Changes to a minibinder against a Serratia DUF7716 protein

The binder covers a largely acidic surface of a DUF7716 domain-containing protein from Serratia. Aspartate-rich loops lie beside a patch formed by tryptophan and arginine, and stretches of strand and helix add tyrosines, threonine and glutamine. The 72-residue binder meets this surface with its N-terminal tail and first two helices.

Target sequence: MEEEIKMITLKLAEVLDNPEGIDWRHALYLPSNKETWNINVLALVMDPDDVDSDEPDADPEEVKKMGYMYVLTMQDVNSVVENIREQKNIISSEELYEALMFYYRNDAFIVV

Starting binder: QNYDIEELREYAEKLVKKIILAAEALKENPGNEKRFRKFFRLMREFRRTAEILKENDPDFYRKLIEILEENL

Folding the sequences together gives this model.
């Protein structure tokens, strides 16, 4: 059987530190309760099209079972990180997180 | 991020087909929130990929847009 990685679980900080190391076709998922979000939350990254249901559901069963929700594509995440790194030479994990949240909330890149 | 243009083309074609199917499903039941979320999410996924293709393979990008216009 081919060693295909369907889903990875890691801290959001780790996703933001090296988003290029993650399959760009995948999407970022976080817990559905947005009040729990912070740089240390466990994120899921997986193919958003890996849907087993005959119903026109938006989310994979694994995501739904874990109580997670779709946040952004990895293409979006990569663009956010590239954007903030072009603005500043030294970027903290907290600044990466704030750039991601700004993009998620505003559909626009943060200006720092 | 450096994307493989051939992989982007394949991915974009897959997305366009899914968008058309999702649009047809939504038209059958326009009040269905799950179908709306699926369609909207696919369109958002296509947006980023399309921006890259528009810059790197504009003829292919225009072909995809034409297909969407004919089928949405």
């Amino acid at each position: 059987m081919e060693e295909e990685i369907k889903m990875i679980t890691l801290k959001l900080a780790e996703v933001l530190d090296n988003p290029e190391g993650i399959d760009w076709r995948h999407a970022l998922y976080l817990p559905s309760n947005k009040e729990t979000w912070n740089i240390n939350v466990l994120a899921l990254v997986m193919d958003p099209d890996d849907v087993d249901s005959d119903e026109p559901d938006a989310d994979p069963e694994e995501v739904k079972k874990m109580g997670y929700m779709y946040v952004l594509t990895m293409q979006d995440v990569n663009s956010v990180v590239e954007n903030i790194r072009e603005q500043k030479n030294i970027i903290s994990s907290e600044e990466l997180y704030e750039a991601l949240m700004f993009y998620y909330r505003n559909d626009a890149f943060i200006v720092v | 991020q450096n994307y493989d243009i051939e992989e982007l083309r394949e991915y974009a074609e897959k997305l366009v087909k899914k968008i058309i199917l999702a649009a047809e499903a939504l038209k059958e039941n326009p009040g269905n929130e799950k179908r709306f979320r699926k369609f909207f999410r696919l369109m958002r996924e296509f947006r980023r990929t399309a921006e890259i293709l528009k810059e790197n393979d504009p003829d292919f990008y225009r072909k995809l847009i034409e297909i969407l216009e004919e089928n949405l």

Every structure here, and every gain, loss or tie, is computed rather than measured. Each mutant is built from the best design so far and compared with it. Changed residues always belong to the binder.

The first mutant has lysine in place of Arg48, a helix 2 residue that rests against the target's Gln75, forms a salt bridge with its Asp76 and hydrogen-bonds to its Tyr103. Predicted binding is reduced. Lysine keeps the polar links but leaves Gln75, and the binder's Glu7 and Arg47 lose their salt bridges. Packing may matter more here than charge. Arg48 stays.

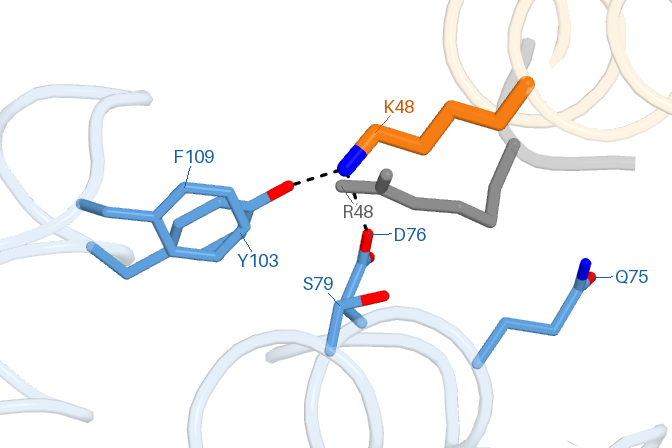
Lysine in place of Arg48 near the target's Gln75, Asp76 and Tyr103, with the old side chain gray, the new one orange and target residues blue. Throughout, dashed lines are the polar contacts of just the one model drawn; the text goes by what most predictions agree on, which may be fewer bonds.

Next comes glycine in place of Arg47, which pairs with the target's Asp107 from helix 2. This mutant is expected to be a much weaker binder and is set aside. It cannot be placed reliably on the target. Glycine removes the charge and tends to loosen helices, and either effect could be responsible.

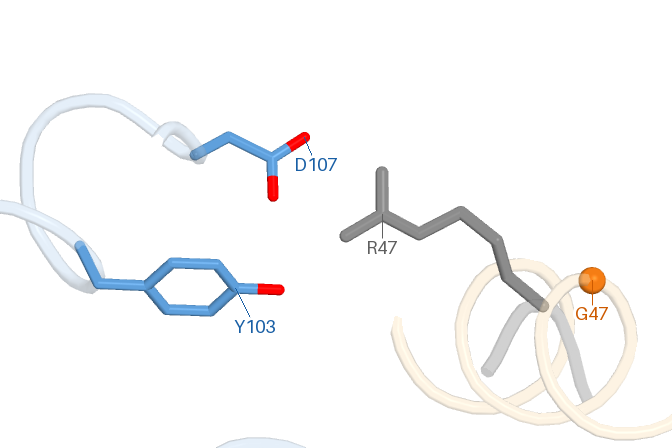
Glycine in place of Arg47, with the target's Tyr103 and Asp107.

Asparagine in place of Lys18 is combined with methionine in place of Lys38. Lys18, in helix 1, lies against the target's Asp49 in a salt bridge, while Lys38, in helix 2, only grazes the loop residues from Asp49 to Ala58. The pair is computed to be strongly unfavorable, and both lysines stay. No dependable complex emerges. Losing the bridge to Asp49 is a plausible cause.

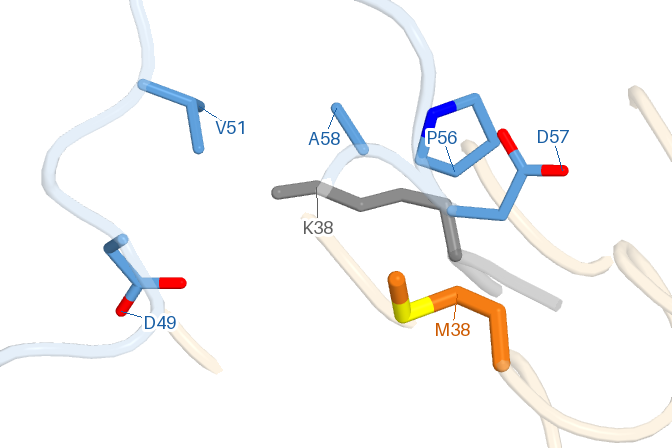
Methionine in place of Lys38, with the target's Asp49, Val51, Pro56, Asp57 and Ala58.

Another mutant has lysine in place of Leu21, a helix 1 residue without lasting target contact, and valine in place of Arg48, which touches the target's Gln75, Asp76 and Tyr103. Predicted binding is greatly improved, making this the best design so far. Val48 keeps only the packing on Gln75, Lys21 finds no regular partner, and the binder's Arg44 takes over the bridge to Asp76. A compact side chain may suit position 48, while Lys21 adds positive charge toward an acidic target. Neither can be credited alone.

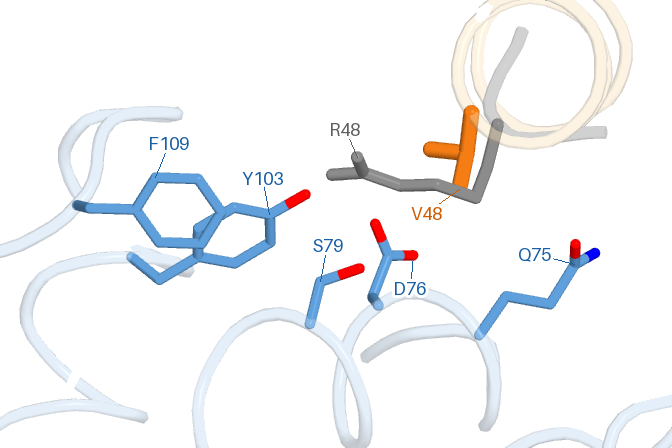
Valine in place of Arg48, with the target's Gln75, Asp76 and Tyr103.

With Lys21 and Val48 carried forward, aspartate in place of Glu7 accompanies methionine in place of Glu45. Glu7, in helix 1, pairs with the target's Arg25. Glu45, in helix 2, hydrogen-bonds to the target's Tyr70 and lies against its Thr73. The result is expected to be a much weaker binder and is dropped. Asp7 still reaches Arg25, and Met45 gives up the hydrogen bond but packs against Pro48 and Thr73. These contacts do not readily explain so large a loss.

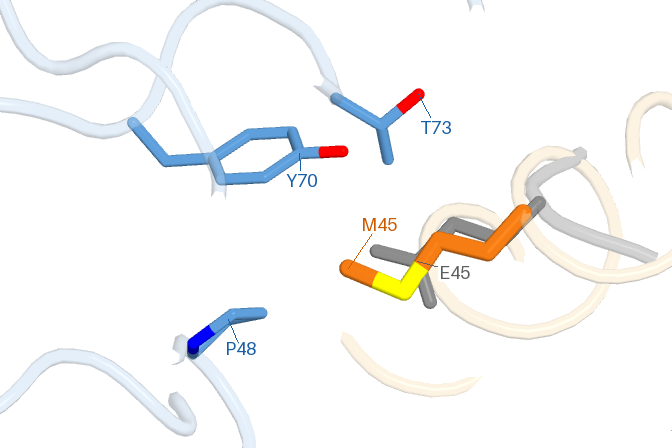
Methionine in place of Glu45, with the target's Pro48, Tyr70 and Thr73.

Methionine in place of Glu7, the partner of the target's Arg25, is then tried with arginine in place of Lys38, which now rests on the target's Pro56. Predicted binding is sharply reduced, so neither is kept. The binding arrangement becomes uncertain. Methionine cannot form the salt bridge, though the bulkier arginine could also contribute.

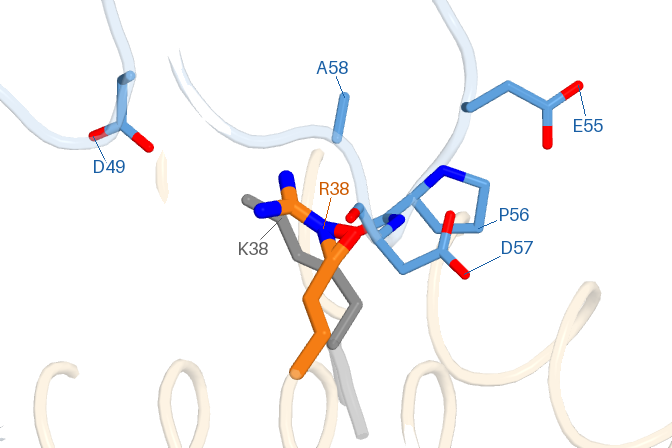
Arginine in place of Lys38, with the target's Asp49, Glu55, Pro56 and Asp57.

The next changes are glutamine in place of Tyr3 and tryptophan in place of Val48. Tyr3, in the tail, lies against the target's Trp24 and Gln75, and Val48 also touches Gln75. Together they are computed to be highly unfavorable and are discarded. The model offers no trustworthy placement. Glutamine may lack the flat surface that suits Trp24, or tryptophan may crowd Gln75.

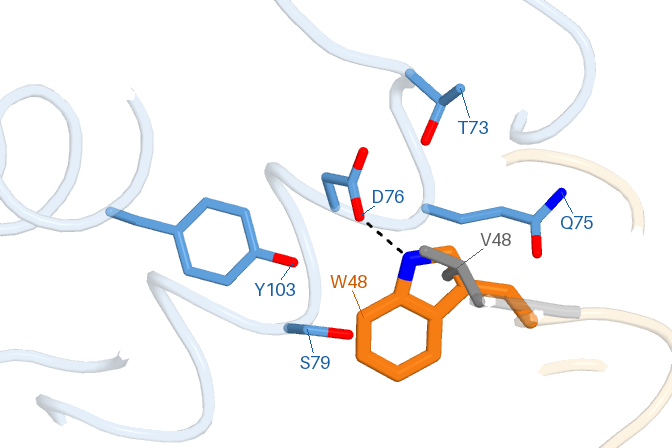
Tryptophan in place of Val48, with the target's Thr73, Gln75, Asp76 and Tyr103.

Methionine in place of Ile65 alters helix 3, at a position with no sustained target contact. The mutant is expected to be a stronger binder and becomes the best design so far. Met65 also stays off the target. The binder's Lys34 gains a bridge to the target's Glu55, while Lys18 loses its packing on Asp49. The effect is presumably indirect, perhaps through how the helices settle together.

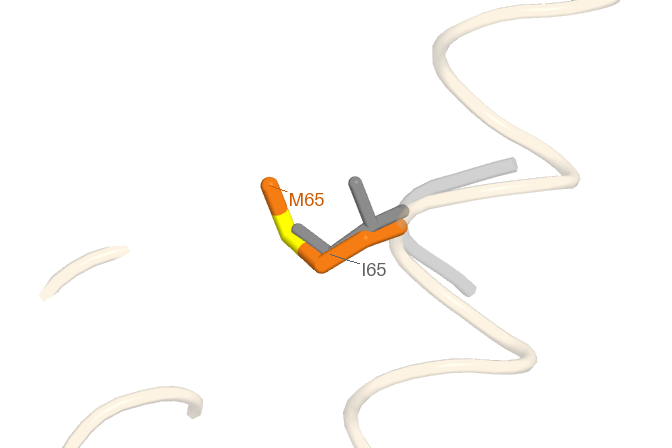
Methionine in place of Ile65, with no target residue near enough to draw.

On this background, asparagine in place of Lys18 is paired with histidine in place of Arg37 in helix 2. The old residues form salt bridges with the target's Asp49 and Asp57, respectively. Predicted binding is greatly reduced, and the pair is dropped. Asn18 only brushes Asp49 and His37 has no consistent partner. Although the binder's Lys38 shifts to Asp49, the acidic loops probably miss the long, positive side chains.

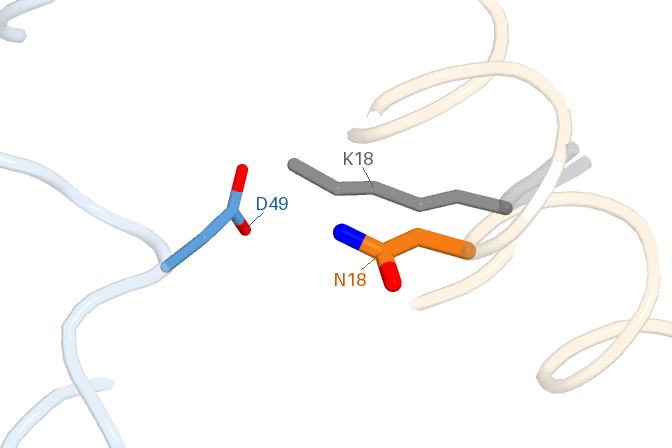
Asparagine in place of Lys18, with the target's Asp49.

Arginine in place of Glu7 comes with leucine in place of Glu45, changing the residues that meet the target's Arg25 and its Tyr70 and Thr73. This combination is computed to be very unfavorable and is not retained. It has no well-defined position on the target. Arg7 would face another positive charge, a likely penalty that leaves the effect of leucine unknown.

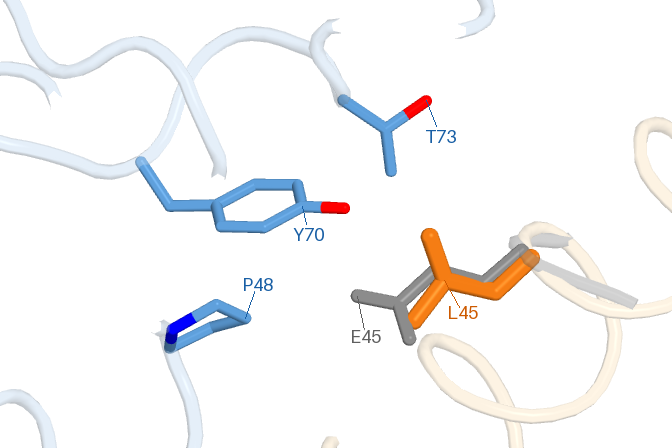
Leucine in place of Glu45, overlaid on the earlier design's pose, with the target's Pro48, Tyr70 and Thr73.

Arginine in place of Glu7, opposite the target's Arg25, is also tried with glycine in place of Lys34. This helix 2 lysine bridges to the target's Glu55 and lies along its Pro56 and Asp57. A much weaker binder is expected, and the best design so far stands. Again no reliable complex forms in the model. Repulsion at Arg25 may be compounded by losing the lysine's hold on the loop.

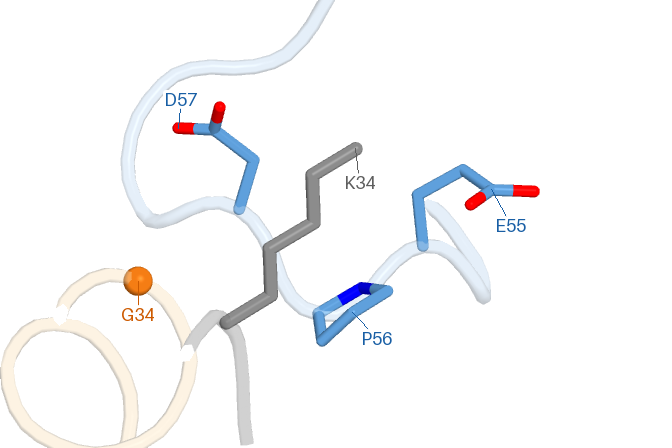
Glycine in place of Lys34, with the target's Glu55, Pro56 and Asp57.

The following mutant has arginine in place of Leu15, a helix 1 residue without regular target contact, and methionine in place of Glu45, which touches the target's Tyr70 and Thr73. Predicted binding is improved, and this becomes the best design so far. The binder's Arg15 and Lys14 join Lys18 in pairing with the target's Asp49, while Met45 packs against Pro48 and Thr73. Bridges to Glu55, Asp57 and Asp76 are lost. Adding a positive charge and removing a negative one plausibly suits the Asp49 region, though their shares are unresolved. Met45 is evidently acceptable here, which casts suspicion on Asp7 in the earlier pairing.

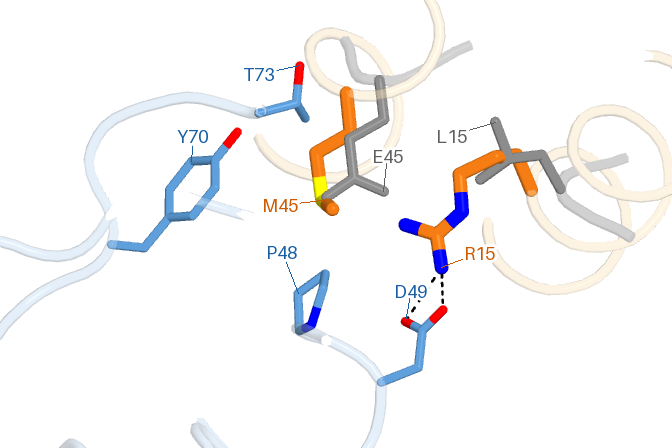
Arginine in place of Leu15 and methionine in place of Glu45, with the target's Pro48, Asp49, Tyr70 and Thr73.

With both retained, alanine in place of Glu28 joins serine in place of Thr49. Glu28, in helix 1, has no persistent target contact, and Thr49, in helix 2, hydrogen-bonds to the target's Gln75. Predicted binding is essentially unchanged, and neither is adopted. Ala28 stays clear of the target, while Ser49 bonds to Gln75 through side chain and backbone. A small hydroxyl-bearing residue seems sufficient.

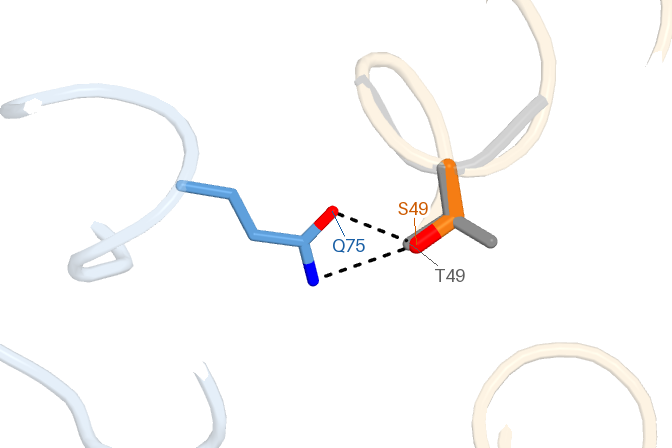
Serine in place of Thr49, with the target's Gln75.

Leucine in place of Arg15, which pairs with the target's Asp49, is combined with leucine in place of Pro58, in helix 3 and off the interface. The changes are computed to be strongly unfavorable and are left behind. Neither leucine engages the target, and the binder's Lys14 also loses its bridge to Asp49. This fits a role for Arg15, although replacing the proline could affect the fold.

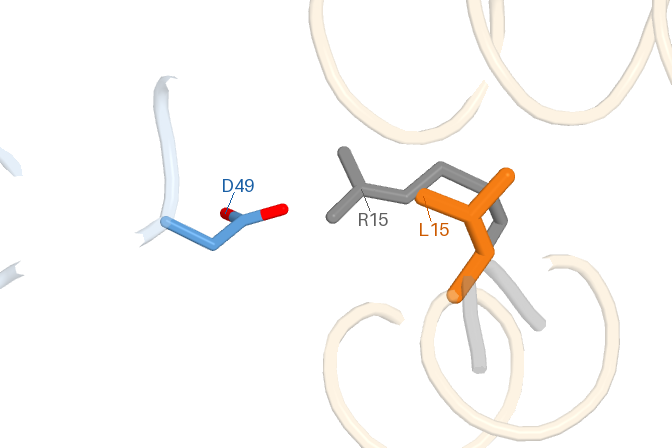
Leucine in place of Arg15, with the target's Asp49.

Histidine in place of Arg44 and leucine in place of Arg47 alter neighboring turns of helix 2. Both arginines pair with the target's Asp107, and Arg47 also packs against and hydrogen-bonds to its Tyr103. This mutant is expected to be a far weaker binder, so the arginines stay. Its placement is uncertain, probably because neither replacement offers Asp107 a dependable positive charge.

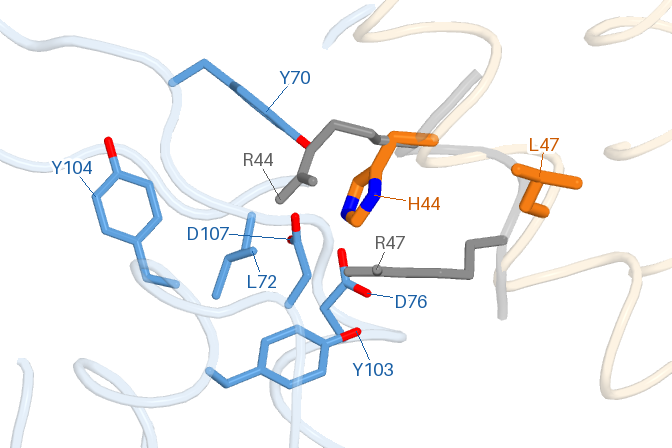
Histidine in place of Arg44 and leucine in place of Arg47, overlaid on the earlier design's pose, with the target's Asp76, Tyr103 and Asp107.

Isoleucine in place of Lys38 changes a residue resting on the target's Pro56. Predicted binding is about the same, and lysine is kept. Ile38 still meets Pro56, although the binder's Lys34 and Arg35 lose their packing on that loop. Position 38 appears to contribute through its hydrocarbon surface more than its charge.

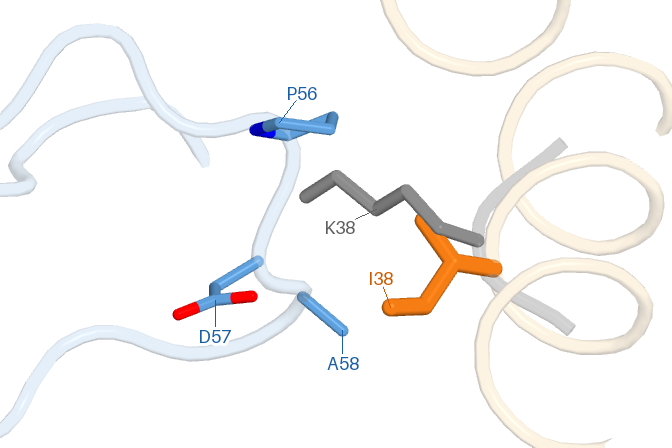
Isoleucine in place of Lys38, with the target's Pro56, Asp57 and Ala58.

Leucine in place of Lys38 presents another side chain to the target's Pro56. The change is computed to be neutral and is not carried forward. Leu38 keeps the proline contact, while the binder's Lys34 lets go of Asp57. This tolerance suggests that Asn18 and Met7 were the larger problems in the earlier pairs involving position 38.

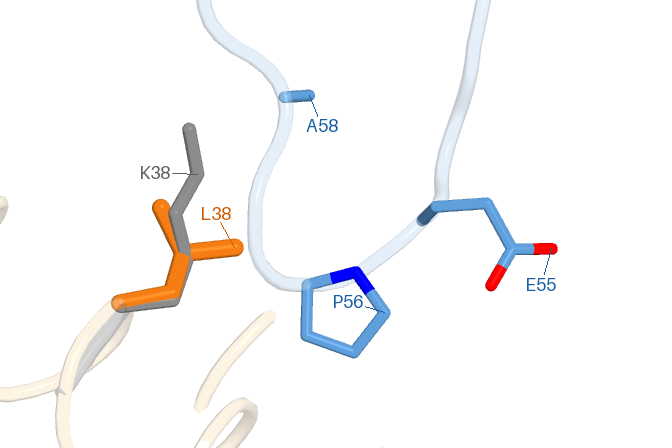
Leucine in place of Lys38, with the target's Glu55, Pro56 and Ala58.

Isoleucine in place of Lys38, beside the target's Pro56, is now combined with lysine in place of Arg41, a helix 2 residue that bridges to the target's Asp59 and lies against its Tyr70. Predicted binding is effectively unchanged, and the best design so far holds. Ile38 moves to Asp57, and Lys41 keeps Tyr70 but loses Asp59. That bridge seems dispensable in this setting.

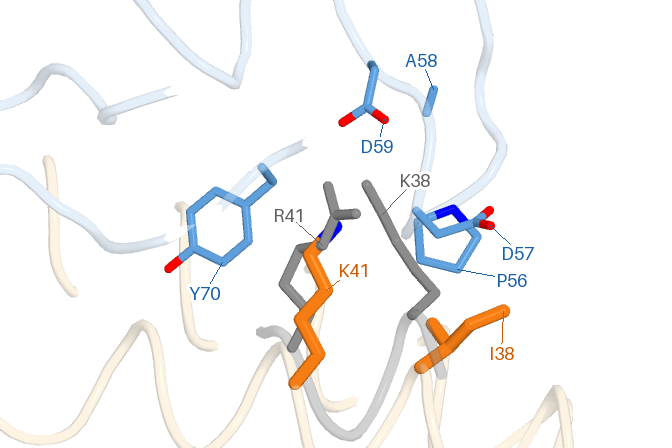
Isoleucine in place of Lys38 and lysine in place of Arg41, with the target's Pro56, Asp57, Asp59 and Tyr70.

The overall best design carries Arg15, Lys21, Met45, Val48 and Met65. It is expected to be a much stronger binder than the starting design, and its interface is modelled with confidence.

Final binder: QNYDIEELREYAEKRVKKIIKAAEALKENPGNEKRFRKFFRLMRMFRVTAEILKENDPDFYRKLMEILEENL

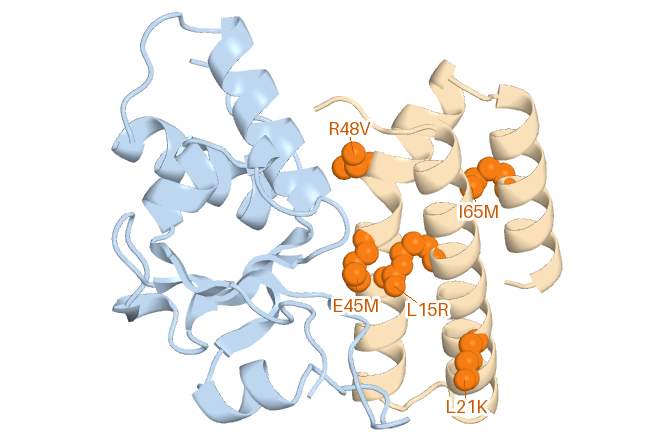
The whole final complex, with the target pale blue, the binder pale orange and side chains that differ from the start as orange spheres.

The predictions favor long, positive side chains facing this target's aspartates: binder positions 14, 15 and 18 around Asp49, position 34 at Asp57, and positions 44 and 47 at Asp107. The target's Arg25 calls for the opposite charge, and every mutant that replaces the binder's Glu7 fares much worse, though always with a second change present.

Between these charged sites, the predictions favor well-fitted packing. The binder's Tyr3, Leu8 and Tyr11 cover the target's Trp24, Met45 lies on Pro48 and Thr73, and a compact Val48 sits against Gln75, with threonine or serine at position 49 supplying a hydrogen bond. Position 38 accepts lysine, isoleucine or leucine against Pro56, and position 41 appears to accept arginine or lysine against Tyr70. On this computed evidence, the things to avoid are glycine at the contact positions of helix 2, positive charge opposite Arg25, probably a bulky ring at position 48, and the loss of positive partners for Asp49 and Asp107.